An arginine stood on a helix near the start of our target, 4-hydroxybenzoyl-CoA thioesterase, offering a binder both a charged tip to pair with and a long stem to lean on. More arginines lay beside it, and a strip of leucines and a phenylalanine ran back toward the N-terminus. Every structure and binding effect I describe was computed, and none was measured.

The target sequence was: MNVLWRTLLVLFRARRRLRREGPIDPNTVTRVRIRVLPTDIDLLRHLNNGRYLSLFDLGRWDLLTRAGLMAAMTKQGWYAVVAAETITFRRSLELWQRFDLETRMIGHDDRAVYLEHRALVAGEIYARAIIRARILRRTGGTVPHDELFAAVGRPDGLPDIEQWVHDWADGSALPSTKRPAPSVWE

The starting design, a 94-residue minibinder, was: PTPKEAYERAERKFQAAYARYMGDPTPANEAELSHRFKVFVIKLFNRMDAIPDGTDPDVADDDDNLAKVDPLDVAAAEIVAQQFARQVEEARRQ

The predicted pose of the binder on its target:
Amino acid sequence: MNVLWRTLLVLFRARRRLRREGPIDPNTVTRVRIRVLPTDIDLLRHLNNGRYLSLFDLGRWDLLTRAGLMAAMTKQGWYAVVAAETITFRRSLELWQRFDLETRMIGHDDRAVYLEHRALVAGEIYARAIIRARILRRTGGTVPHDELFAAVGRPDGLPDIEQWVHDWADGSALPSTKRPAPSVWE
Amino acid sequence: PTPKEAYERAERKFQAAYARYMGDPTPANEAELSHRFKVFVIKLFNRMDAIPDGTDPDVADDDDNLAKVDPLDVAAAEIVAQQFARQVEEARRQ
Repeated sequence: MNVLWRTLLVLFRARRRLRREGPIDPNTVTRVRIRVLPTDIDLLRHLNNGRYLSLFDLGRWDLLTRAGLMAAMTKQGWYAVVAAETITFRRSLELWQRFDLETRMIGHDDRAVYLEHRALVAGEIYARAIIRARILRRTGGTVPHDELFAAVGRPDGLPDIEQWVHDWADGSALPSTKRPAPSVWE
Repeated sequence: PTPKEAYERAERKFQAAYARYMGDPTPANEAELSHRFKVFVIKLFNRMDAIPDGTDPDVADDDDNLAKVDPLDVAAAEIVAQQFARQVEEARRQ
């Protein structure tokens, strides 16, 4: 079982909250509670490592919707793509376990925005991910960050992004899809 | 039409488009299925909005013009439709 129905419900709830309460500050730490389902586990009865990133998307949809960013981007003909992800696993989540998924925008550079996800059980971190995302036009090309913020507003109060995140982003980058990227082992 | 009536019509059109695509997977049928699923999600949201307080204001039944729909609802429908398309492709490959 995929996350389709959970995505629908998260988007519905976030949409209703946005309409009732107005947009949240983009620097808000948002929280979505998730229960590990039978379709999420591997043969060892732990949350499948790849499924963490799929479930973490739920927090991203919640944040972007409640901050008013989804509507604003849709109006402009823009969409976000994940360019890189890193995840660190500290403790395994098990079948039927509930966890809180926290999500926050942690910064940006001239090419990308950065989000952090944390899976928590009773306030303790079980997994942490950093997401590097780019905003693209449906007509093609990356939206420069100045144009992005002119259209959707610049977030206030973002924490300083840690140097290791910049280093990771630089070190993990792959060539543009407009250039060859042959597989060469050295 | 009421939110319930619009939802029930959208559900029937979606189910029909799904059956057509699964029986004849052409690009045209794929595009129709995608469109009908987006409309279905939008009408489902409208139906769910109407249930808690018993109000039943009429909603648009124009399922060919997403430009008239709140961009928030279009964005939500598009996200769910992309996940649905992946699920349909997996089902076809078995």

That arginine was R15. Together with R16 and R19, it formed a basic patch on the target, facing the binder's D49, D70 and D73. The binder's second and third helices covered the hydrophobic strip of L4, L8, L11 and F12, and the third also reached target W61, M70 and T74. Each variant was compared with the parent sequence, meaning the best design up to that point.

We began with D70L, and predicted affinity decreased sharply. From a binder loop, D70 had made a salt bridge with target R19. Leucine offered no charge in its place, and the variant could not be placed reliably on the target.

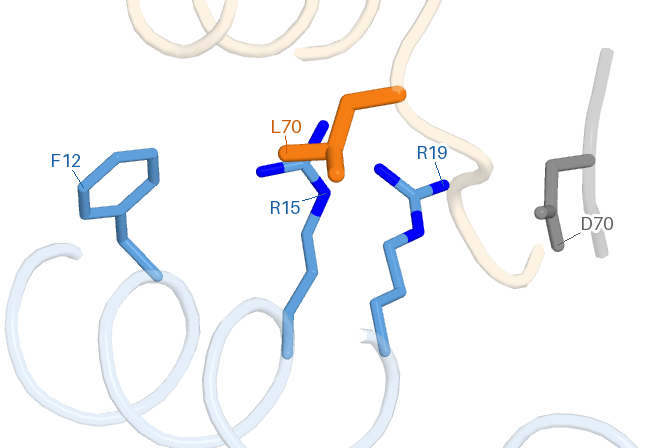
D70L overlaid on the parent's pose near target F12, R15 and R19, with the old side chain gray, the new one orange and target residues blue. These views use one predicted model apiece and draw its polar contacts as dashes; the text counts only contacts that most of the models share.

Next came V80L, which made predicted binding stronger. In the binder's third helix, valine had touched target L4 and L8. Leucine kept those partners and also reached T7 and L11, so its extra carbon probably filled the space along the strip better. V80L entered the parent sequence.

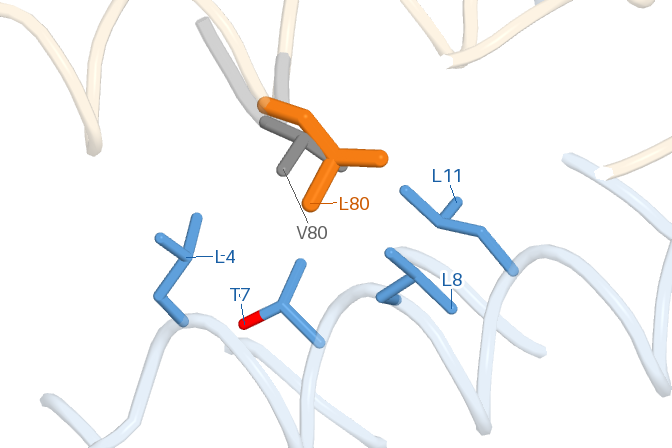
V80L beside target L4, T7, L8 and L11.

With D70G, predicted binding was far weaker, and no dependable complex emerged. Glycine and leucine differed greatly in size and flexibility, yet both removed the carboxylate facing target R19. That shared loss seemed the simplest explanation.

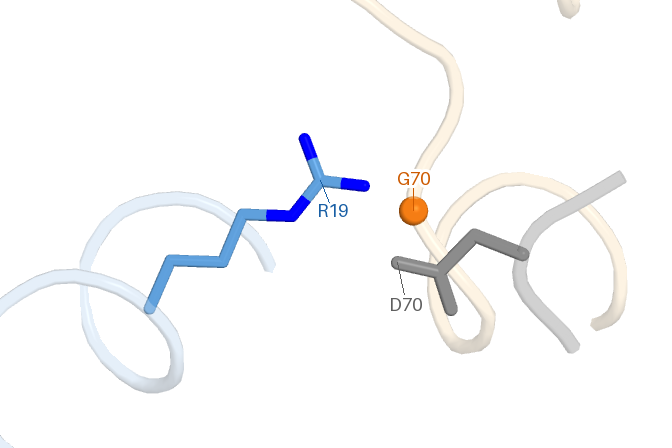
D70G overlaid on the parent's pose near target R19.

D49F brought a large decrease in predicted affinity. The aspartate, on the binder's second helix, had formed salt bridges with target R15, R16 and R19. With an aromatic ring there, the binding arrangement became uncertain, presumably because the arginine cluster had lost a central counter-charge.

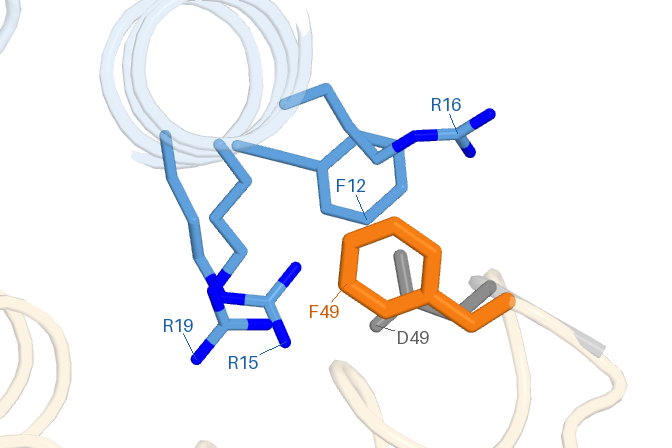
D49F overlaid on the parent's pose near target F12, R15, R16 and R19.

At the same position, D49L also weakened predicted binding greatly, leaving no trustworthy complex. Since a smaller, nonaromatic side chain fared as poorly, the missing charge looked a likelier cause than the ring itself.

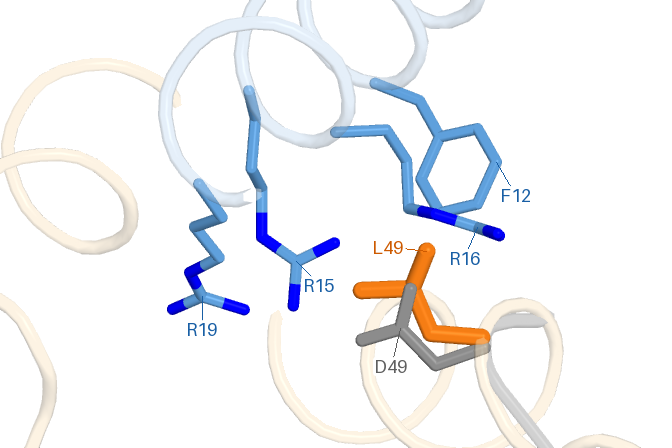
D49L overlaid on the parent's pose near target F12, R15, R16 and R19.

Then came A75W, in the third helix, and predicted affinity decreased. Tryptophan rested against target M70, just as alanine had, but its neighbours changed partners. Binder L72 left target L18 and A71 for T65, and binder V74 lost target T74. The bulky ring may have nudged this end of the helix out of place. Alanine stayed.

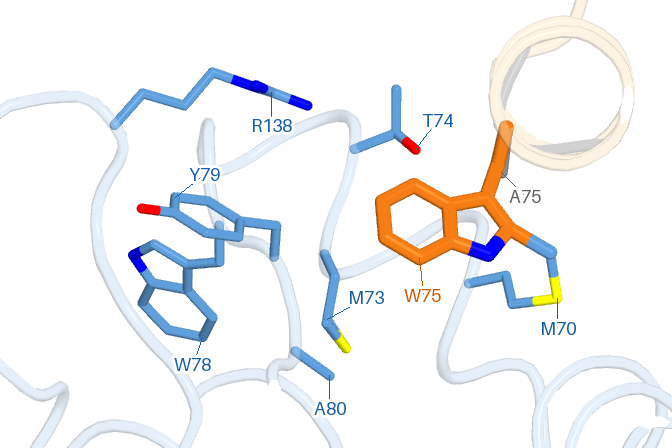
A75W among target residues including M70, M73, T74, W78 and R138.

For F84A, predicted binding was much weaker. This third-helix phenylalanine had only grazed target L4, yet without it the binder found no convincing position. So light a contact did not explain so large an effect.

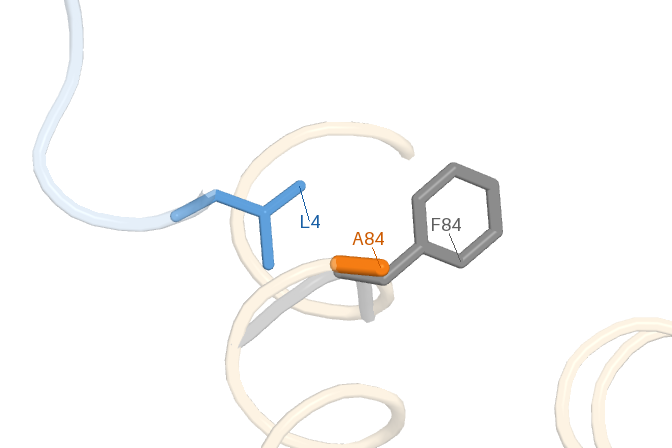
F84A overlaid on the parent's pose near target L4.

D73E decreased predicted affinity steeply. In the third helix, D73 had lain against target R15 and made salt bridges with R15 and R19. Glutamate kept the charge but gave no reliable complex, suggesting that one extra methylene put the carboxylate in the wrong place.

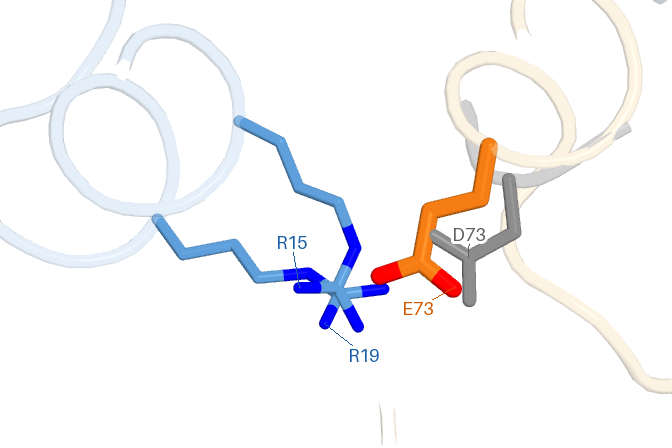
D73E overlaid on the parent's pose near target R15 and R19.

Further along that helix, I79M left predicted binding far weaker. Isoleucine had nestled among target L11, W61 and M70, whereas the methionine variant had no well-defined fit. Both side chains were hydrophobic, so perhaps a flexible, unbranched one suited this pocket poorly.

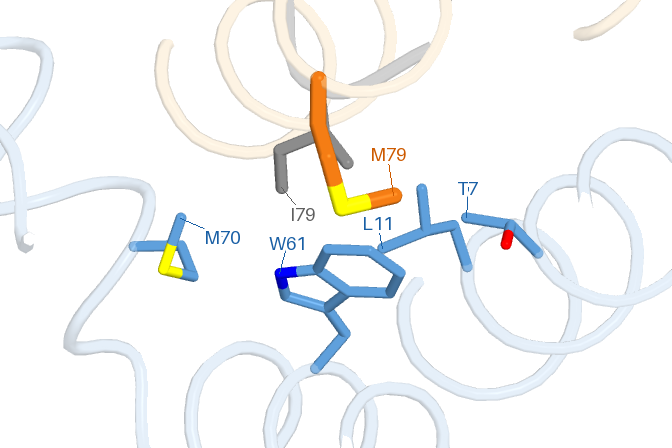
I79M overlaid on the parent's pose near target T7, L11, W61 and M70.

Back in the second helix, M48V caused a large drop in predicted affinity. Methionine had leaned on target F12, and with valine the binder's placement was uncertain. Valine may have been too short to reach the ring, or its beta branch may have unsettled the helix.

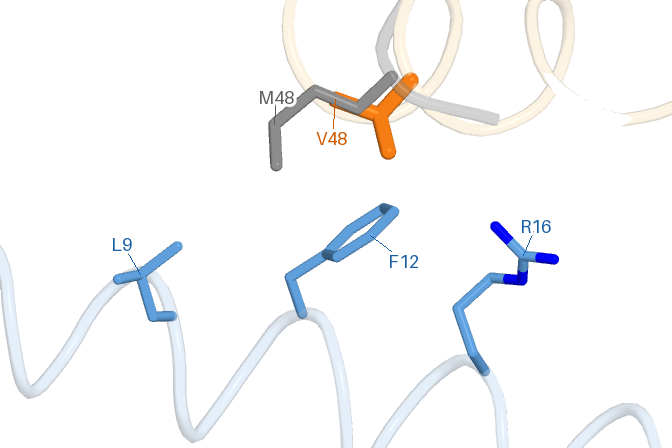
M48V overlaid on the parent's pose near target L9, F12 and R16.

One turn away, F45S made predicted binding much weaker. The phenylalanine had spanned target L8, F12 and R15, linking the hydrophobic strip to the basic patch. Small, polar serine probably could not cover that surface, and no credible complex was found.

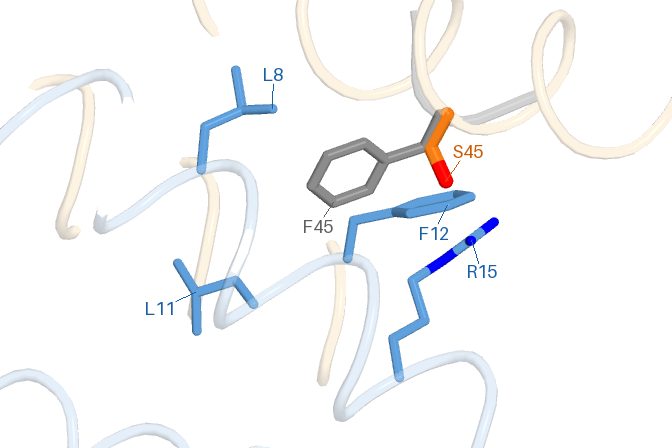
F45S overlaid on the parent's pose near target L8, L11, F12 and R15.

With L72V, predicted affinity increased. Near the start of the third helix, leucine had contacted target R15, L18 and A71, while valine kept only R15 and L18. The contacts alone did not explain the gain, though a compact side chain may have been easier to accommodate. L72V joined V80L in the parent sequence.

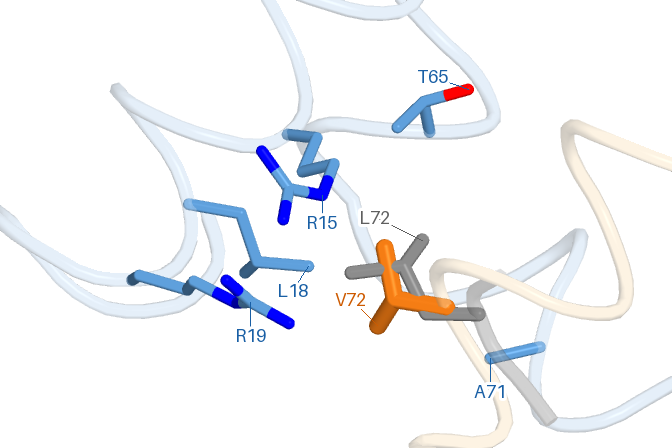
L72V beside target R15, L18, R19, T65 and A71.

D73E was tried again on this new background, and predicted binding was once more far weaker. Aspartate had still been paired with target R15 and R19, and glutamate again yielded no dependable arrangement. Shrinking the neighbouring residue had apparently done nothing to accommodate the longer acid.

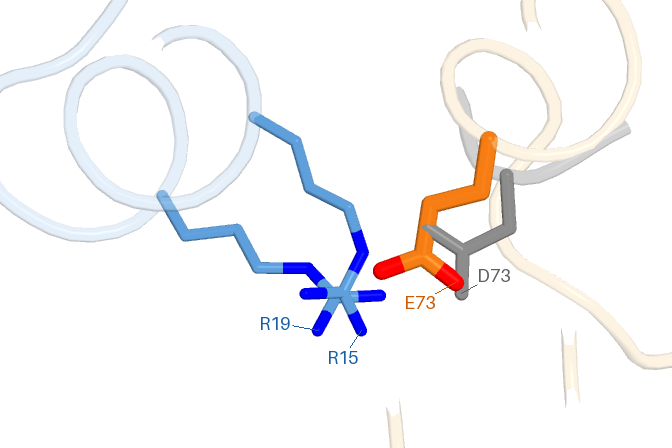
D73E overlaid on the updated parent's pose near target R15 and R19.

P52L produced a large increase in predicted affinity. The second-helix proline had made no lasting contact with the target, whereas leucine settled against F12 and R16. Binder V72 lost target L18, but the new packing probably outweighed that. Replacing proline also restored a backbone amide hydrogen, which may have steadied the helix. P52L was carried forward.

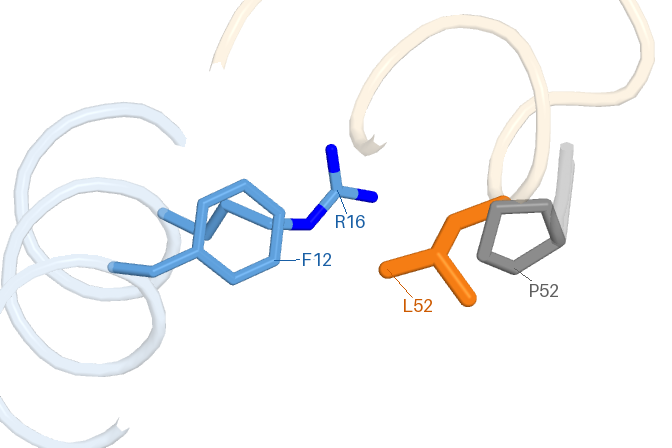
P52L beside target F12 and R16.

After I79L, predicted binding was essentially unchanged. Leucine kept target L11 and W61 but lost M70. Elsewhere, binder V72 regained target L18, while binder P71 and V74 lost target A71 and T74, respectively. Set beside the methionine result on an earlier parent, this suggested a pocket that accepted either branched isomer. The parent sequence kept isoleucine.

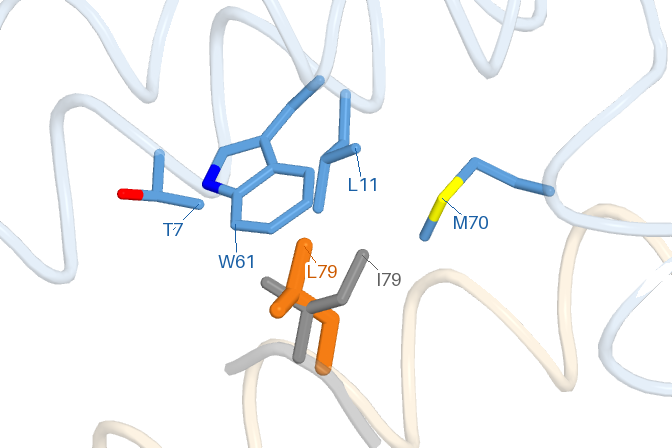
I79L beside target T7, L11, W61 and M70.

P71E left predicted affinity about the same. At the head of the third helix, proline had touched target A71; glutamate instead lay against target K75 and formed a salt bridge with it. Binder V72 regained target L18, and binder V74 lost target T74. These exchanges may have cancelled out, or a salt bridge at the rim may have added little in competition with water. The mutation was not kept.

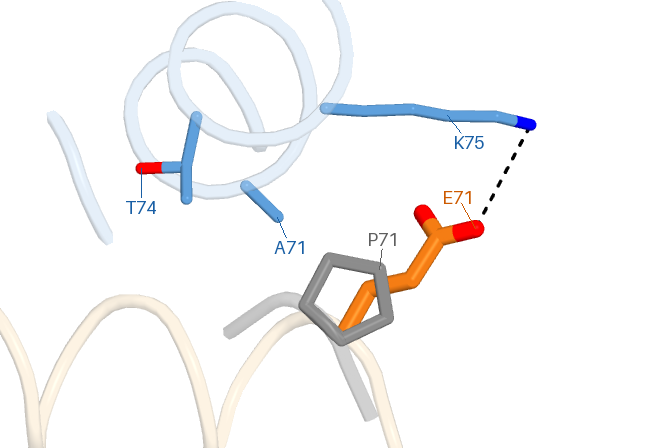
P71E beside target A71, T74 and K75.

The best design was therefore P52L+L72V+V80L, with far stronger predicted binding than the start and a confidently modelled interface.

Its sequence was: PTPKEAYERAERKFQAAYARYMGDPTPANEAELSHRFKVFVIKLFNRMDAILDGTDPDVADDDDNLAKVDPVDVAAAEILAQQFARQVEEARRQ

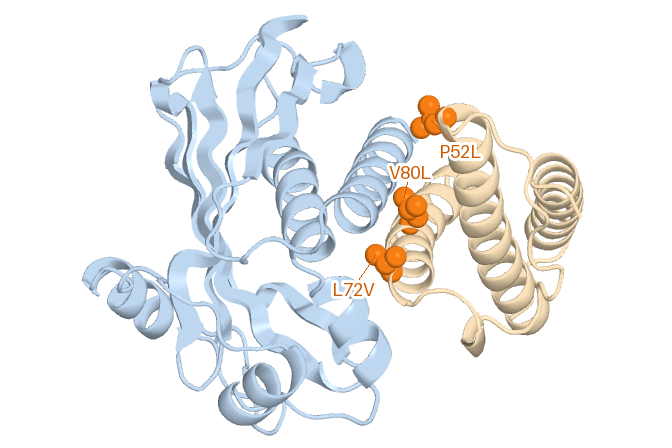
The whole final complex, with the target pale blue, the binder pale orange and the side chains changed by P52L+L72V+V80L as orange spheres.

So what did this target want from a binder? The predictions favored aspartates at binder positions 49, 70 and 73, facing target R15, R16 and R19. In the final model, binder D53 also paired with target R16, while binder Q83 and Q87 hydrogen-bonded to target T7 and the backbone of M1, though no variant tested those positions.

Along the hydrophobic strip, the predictions favored substantial nonpolar side chains on the binder: F45, M48 and L52 around target F12, isoleucine or leucine at 79 against target L11 and W61, and L80 and F84 toward target L4. Smaller residues were preferred near the start of the third helix, with valine at 72 and alanine at 75.

The changes to avoid, by these predictions, were removing the charge at 49 or 70, lengthening the acid at 73, shrinking 45, 48 or 84, and placing tryptophan at 75 or methionine at 79.